Client: The target is ferritin from Nocardia: MTDSTLAEVFPVALRDQIRRGFTIAQQYLACAVYFDARRLPHLAAQCYRRHDRHRDNALRGVRHLLDRAIEVRIGGVDEPRSDLRSPRAAVEILLAAEQVFTGTAIALVDTARSQGDHLGEQFASWFLEEQQENVAALTTLLAVFDREEGTLFDIEEFVGRDMPGPGKSGPSGPEIAGAGKGI

The starting minibinder is: LAREFARLQERFADAVDAGEPAEELLEILREKARVVQATGDERLRRIMRKLVSTAVAIVIARAKEERRRRR

Computed backbone of the complex, before any changes:
């Protein structure tokens, strides 16, 4: 089985990372709908926002390749897990996905370095920093679920009041594809 | 080493999802720890360490569940 994200050629690895980014975005969408249907609006909102963040970050990868005149192929998106048994199980799935995605981001940095691809390394390092925030947020959320006396209401209040939303990339973040300059 | 760590991340996630015993998860965890120690880039190593810490918690939870089942 080919694992293109682990490829030793940065554009190939980045194309697979982009595909994985759209895939994890779809997992967040599936979880958002799950929480929404169960009247858990703060959890749902977090998942919708993180869907948007992952989609946007994947489009930044697309923009990186386009700016370098490298061919971009938009691949398929893996089917998200929709058979979610509980709110905690949904968060576990998301955390596992974020951990795997962070591992492939680490490999992306290494690939850029091994090829002397300085622009690729700059992009991949930014991507990896985004992943640290993603993993930390879900790790904290899962710990809140594991409190002995927390109810779903308490968790919703935590998410609504205390959990940071995924921010947009800062002023120094890469440009997103589709931000068109006209003509 | 980074690619090996990425493969270990997927192996661990797959093993957890498949319900593999805590002993199998622990073996993968040991391999991850070895890669972390061999990684020279301090920023990457710090990130890898955080991912390993999460994995340790998962292995502990699996081991406790197995002890309850055995009676």
């Amino acid at each position: 089985m080919t694992d293109s994200t682990l490829a030793e050629v940065f554009p190939v690895a980045l194309r697979d990372q982009i595909r994985r980014g759209f895939t994890i975005a779809q997992q967040y969408l599936a979880c958002a709908v799950y929480f929404d249907a169960r009247r858990l609006p703060h959890l749902a909102a977090q998942c919708y926002r993180r869907h948007d963040r992952h989609r946007d970050n994947a489009l930044r990868g697309v923009r990186h390749l386009l700016d370098r005149a490298i061919e971009v192929r938009i691949g398929g998106v893996d089917e998200p897990r929709s058979d979610l048994r509980s709110p905690r199980a949904a968060v576990e799935i998301l955390l596992a996905a974020e951990q795997v995605f962070t591992g492939t981001a680490i490999a992306l940095v290494d690939t850029a370095r091994s090829q002397g691809d300085h622009l690729g390394e700059q992009f991949a390092s930014w991507f990896l920093e985004e992943q640290q925030e993603n993993v930390a947020a879900l790790t904290t959320l899962l710990a809140v679920f594991d409190r002995e006396e927390g109810t779903l209401f308490d968790i919703e209040e935590f998410v609504g009041r205390d959990m940071p939303g995924p921010g947009k990339s800062g002023p120094s973040g890469p440009e997103i594809a589709g931000a068109g300059k006209g003509i | 080493l980074a690619r090996e760590f990425a493969r270990l991340q997927e192996r661990f996630a797959d093993a957890v999802d498949a319900g593999e015993p805590a002993e199998e998860l622990l073996e993968i965890l040991r391999e991850k720890a070895r890669v972390v120690q061999a990684t020279g880039d301090e920023r990457l190593r710090r990130i890898m360490r955080k991912l390993v810490s999460t994995a340790v918690a998962i292995v502990i939870a699996r081991a406790k569940e197995e002890r309850r089942r055995r009676r």

Consultant: Every structure and binding effect here is computed, not measured.

Client: What does D17→N do in the binder's first helix?

Consultant: D17 forms a salt bridge with target R81. With the mutation, predicted affinity is higher, and this mutant becomes the parent, the design that further mutations build on. N17 rests against R81 and makes a backbone hydrogen bond with it, so a neutral amide seems to serve here without the charge.

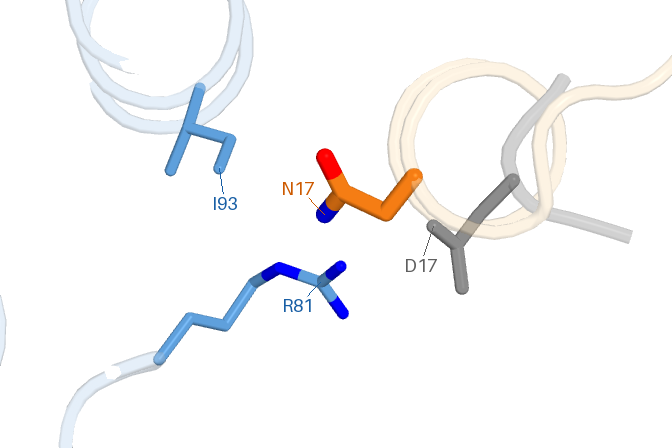
D17→N beside target R81 and I93, with the old side chain gray, the new one orange and target residues blue. Each close-up shows one of several predicted models, with close polar atoms joined by dashes; a bond that most other predictions lack is treated as absent in the text.

Client: What about V16→E, A55→Y and I58→M together?

Consultant: V16 lies against target E92. In helix 3, A55 grazes target Q99, and I58 just reaches target E92, L95 and L142. Predicted affinity is far lower, so the parent stays. No reliable bound arrangement emerges. A negative charge near E92 or a bulky ring near Q99 could be responsible, but the effects can't be separated.

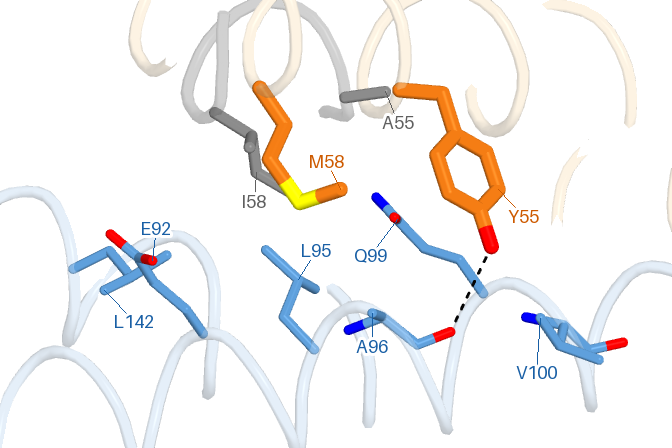
I58→M and A55→Y with target E92, L95, Q99 and L142.

Client: And V16→Y with M48→V and T54→N?

Consultant: V16, M48 and T54 sit against target E92, I106 and T139, respectively. This mutant is dropped, as its predicted affinity is much lower. Its placement on the target is too uncertain to read contacts from, and no single mutation can take the blame.

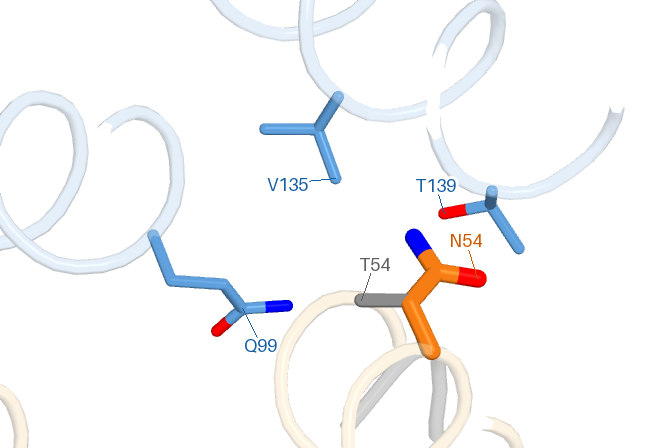
T54→N, overlaid on the parent's pose, with target Q99, V135 and T139.

Client: How does A22→I fare?

Consultant: A22, in helix 2, has no lasting contact with the target. Predicted affinity is about the same, and the parent is kept. Isoleucine finds no steady partner either, probably being too far from the interface, though binder T54 loses its contact with target T139.

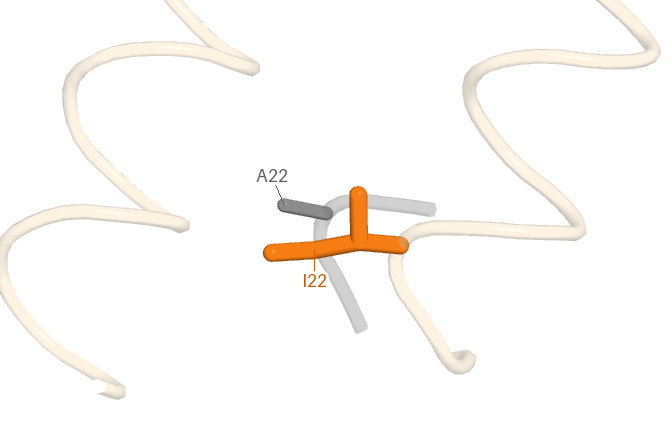
A22→I, with no target residue near enough to draw.

Client: What happens with T54→S?

Consultant: T54, in helix 3, leans on target T139. Serine gives higher predicted affinity and is carried forward. It keeps that contact and adds hydrogen bonds to target Q99 and T139. Shedding threonine's methyl group may let the hydroxyl settle between these polar partners.

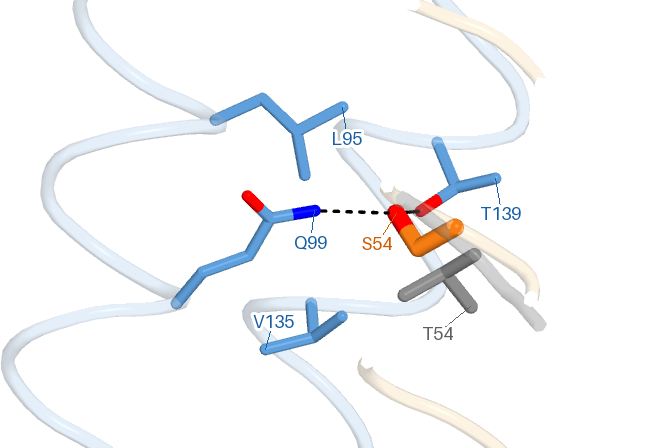
T54→S among target L95, Q99, V135 and T139.

Client: Suppose R43→M, L51→D and A55→L are combined?

Consultant: All are in helix 3. R43 forms a salt bridge with target E129 but lies near the target's positive R113. L51 nestles against target Q99, T102 and V135, and A55 brushes Q99. Predicted affinity hardly moves, so none is adopted. M43 only skims R113, D51 keeps just Q99, and L55 meets target L95 and Q99. Gains from added packing or relieved repulsion might offset the loss of L51's nonpolar contacts.

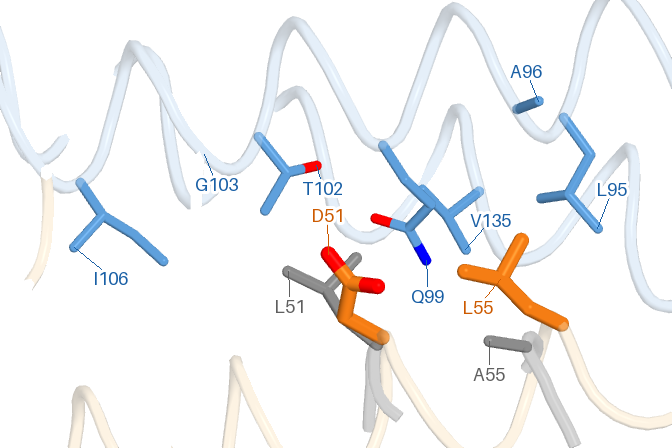
L51→D and A55→L with target L95, Q99, T102 and V135.

Client: What of R43→L, K50→V and I58→L?

Consultant: R43 again has target E129 and R113 as neighbors. Further along helix 3, K50 scarcely reaches target Q132, and I58 touches target L95. Predicted affinity comes out higher, making this the new parent. On the target, L43 now covers S125 and L128, V50 meets Q132 and V135, and L58 spans E92, L95 and L142. Nonpolar side chains plausibly suit this leucine- and valine-bearing surface better than long charged ones, but the credit belongs to the three mutations jointly.

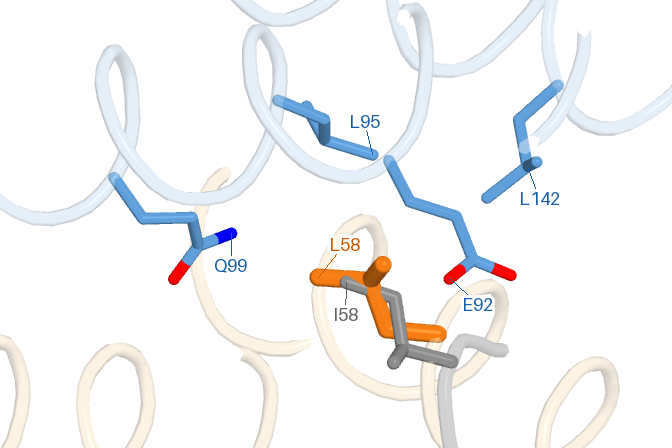
I58→L with target E92, L95, Q99 and L142.

Client: Back in helix 1, what does Q9→L do?

Consultant: Q9 hydrogen-bonds to both the backbone and side chain of target Q99, and lies against it and target G103. Predicted affinity is essentially unchanged, and Q9 stays. Leucine keeps only the packing on Q99, while binder L43, R46 and S54 gain contacts elsewhere. The glutamine's hydrogen bonds therefore appear replaceable.

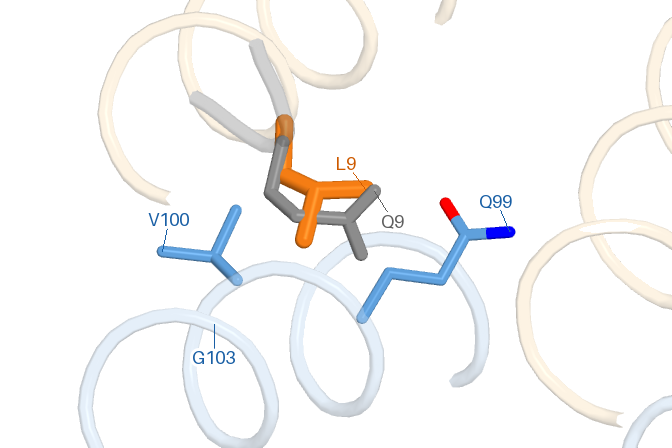
Q9→L facing target Q99, V100 and G103.

Client: And if Q9→L comes with L43→F and S54→L?

Consultant: Q9 and S54 both hydrogen-bond to target Q99, S54 also bonds to target T139, and L43 rests on target S125 and L128. Here predicted affinity is far lower, with no dependable model of the complex, so the parent stands. Since Q9→L alone is tolerated, suspicion falls on the larger side chains at 43 and 54, or on removing both of these polar partners of Q99 at once.

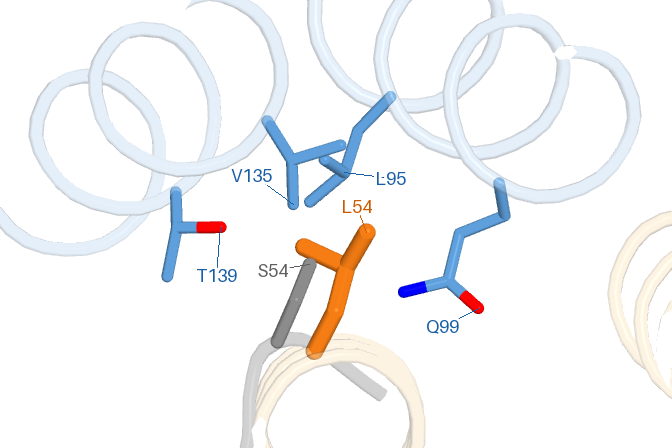
S54→L, overlaid on the parent's pose, with target L95, Q99, V135 and T139.

Client: How about K64→R?

Consultant: K64, late in helix 3, makes glancing contact with target D146. The mutant's predicted affinity is level with the parent's, and lysine is retained. Arginine adds a hydrogen bond to the backbone of D146, perhaps worth little at the rim of the interface, where water competes.

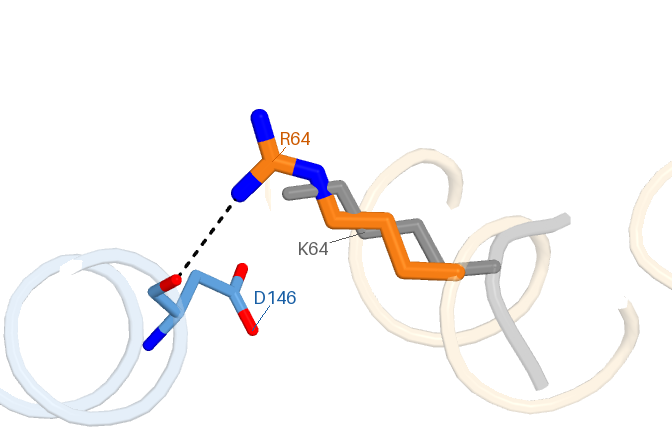
K64→R next to target D146.

Client: What does Q9→H give?

Consultant: It replaces the glutamine that bonds to target Q99 and touches target G103. Predicted affinity is much lower, and the mutation is discarded. Histidine still packs against Q99 and bonds to its backbone, but loses the side-chain bond and G103. Binder A2 also leaves target I106, and binder R3 loses hydrogen bonds to target L6 and T111. Leucine manages without bonding to Q99, so the rigid ring may instead be disturbing how helix 1 sits.

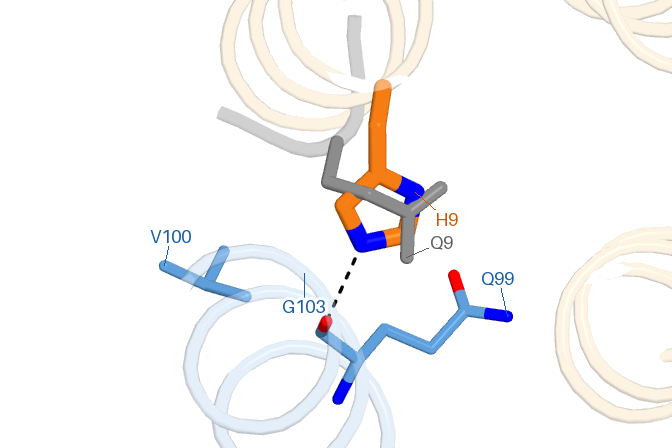
Q9→H with target Q99, V100 and G103.

Client: And M48→I?

Consultant: M48, in helix 3, presses on target I106. Predicted affinity is lower with isoleucine, so methionine remains. I48 hardly reaches I106, and binder A2 and R3 lose the same contacts as with Q9→H. A shorter, branched side chain probably cannot match methionine's flexible reach.

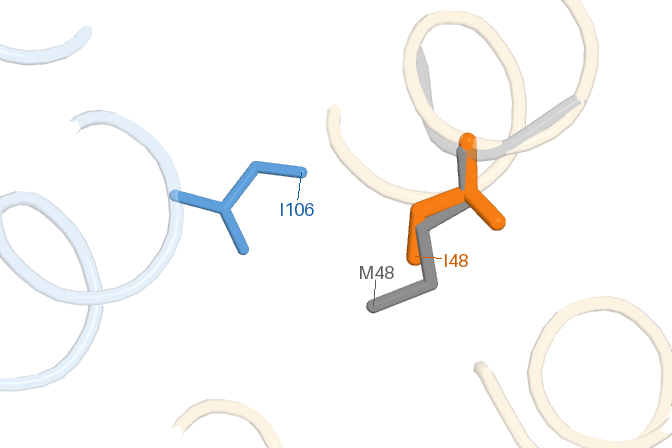
M48→I opposite target I106.

Client: What follows from R7→V?

Consultant: R7, in helix 1, only brushes target L6. The result is lower predicted affinity, and the parent is unchanged. Valine has no stable target contact, and binder R3 and Q9 lose hydrogen bonds. The effect may be indirect, since R7's own contact doesn't explain it.

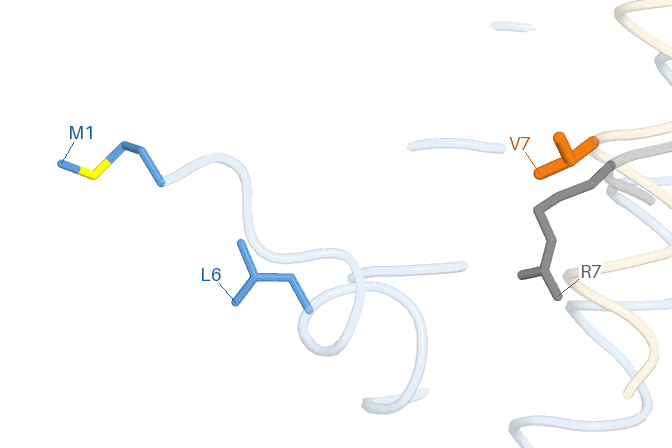
R7→V near target M1 and L6.

Client: How do Q9→N, D41→E and V50→I do as a set?

Consultant: Q9 engages target Q99 and G103, the loop residue D41 pairs with target R113, and V50 touches target Q132 and V135. Predicted affinity is lower, so the set is left behind. E41 and I50 keep those partners, whereas N9 loses G103 and the bond to Q99's side chain. The shorter amide is a possible cause, though it isn't tested alone.

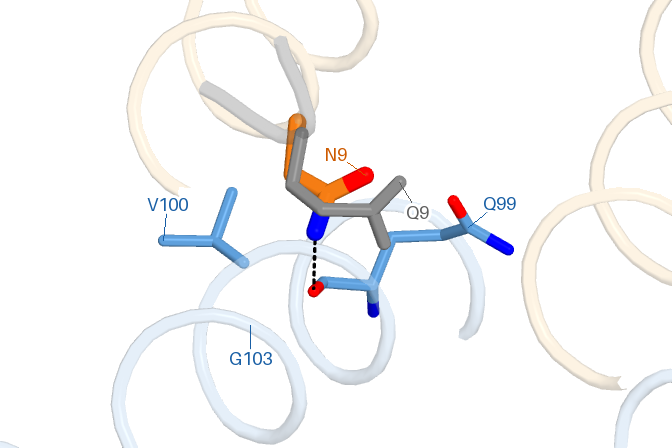
Q9→N alongside target Q99, V100 and G103.

Client: What about A6→V?

Consultant: A6, in helix 1, sits against target G103. There is no real change in predicted affinity, and alanine stays. Valine contacts target T104 instead, while binder A2, R3 and Q9 each give up some contact. The extra bulk seems to be accommodated without benefit.

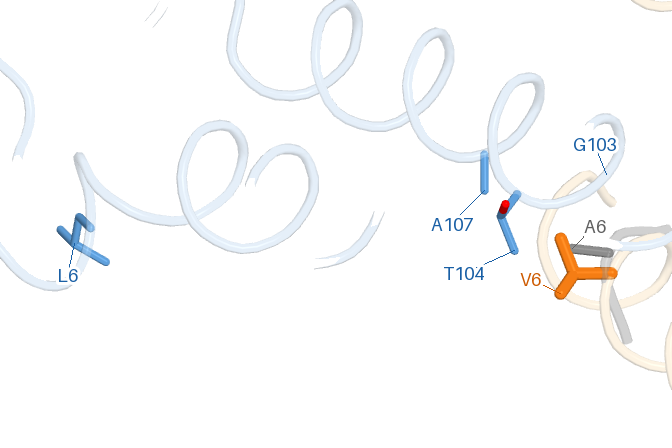
A6→V with target L6, G103, T104 and A107.

Client: And A2→P, A13→E and A61→T?

Consultant: In helix 1, A2 touches target I106 and D110, and A13 touches target A96. A61, in helix 3, skims target R88, E92 and D146. Predicted affinity is far lower, and the parent is kept. The mutant has no trustworthy bound position. Proline might distort the start of the helix, or glutamate fit poorly against A96, but these are guesses.

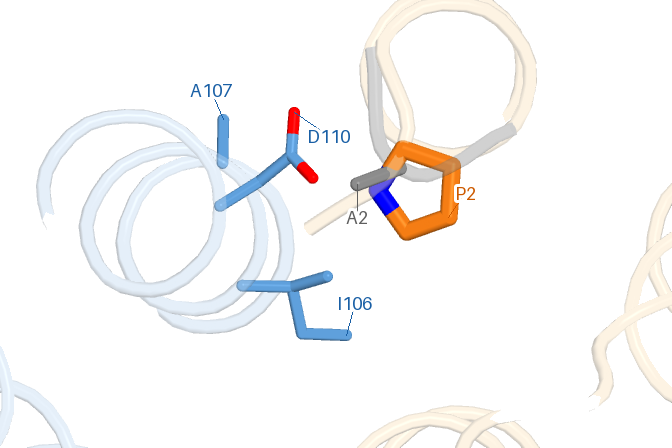
A2→P, overlaid on the parent's pose, with target I106, A107 and D110.

Client: What does N17→Y do?

Consultant: N17 lies against target R81 and hydrogen-bonds to it. Predicted affinity stays about even, so asparagine is retained. The ring spreads over target R81, I93 and A96, but the hydrogen bond goes, as does some packing by binder A6, Q9 and A13. The gains and losses may cancel.

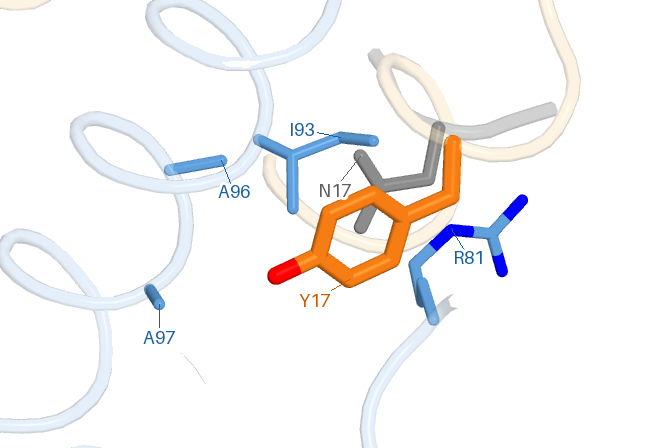
N17→Y with target R81, I93, A96 and A97.

Client: Which design is best overall?

Consultant: The one carrying D17→N, R43→L, K50→V, T54→S and I58→L. Its predicted affinity is far higher than the starting design's, and its interface is modelled with confidence: LAREFARLQERFADAVNAGEPAEELLEILREKARVVQATGDELLRRIMRVLVSSAVALVIARAKEERRRRR

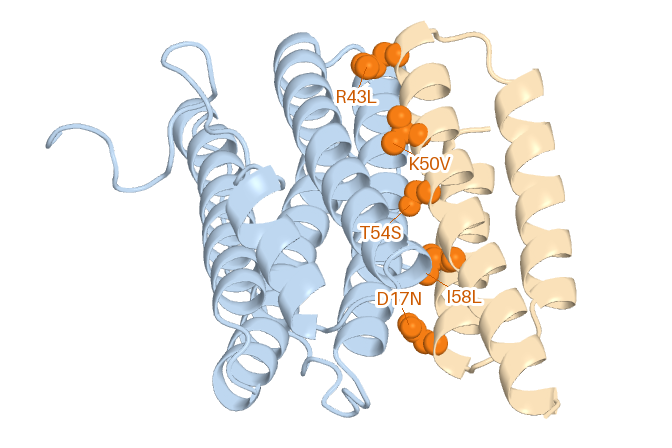
The final complex, with the target pale blue, the binder pale orange and side chains that differ from the start as orange spheres.

Client: So what does this target want from a binder?

Consultant: The predictions favor a largely nonpolar face on binder helix 3, made of L43, L44, I47, M48, V50, L51 and L58, against target L95, I106, L128, V135 and L142. Within it, they prefer methionine's reach at 48 and a small hydroxyl at 54 for target Q99 and T139. On helix 1, they favor a neutral residue at 17 beside target R81 and glutamine or leucine at 9, with alanines at 2 and 13 fitting close to the target. Around these, binder D41 and R46 pair with target R113 and E129, and binder R3 bonds to target L6 and T111.

The predictions argue against histidine at 9, isoleucine at 48 and valine at 7. Larger residues at 54 and replacements at 2, 13 or 16 also call for caution, though that evidence comes only from combined mutations.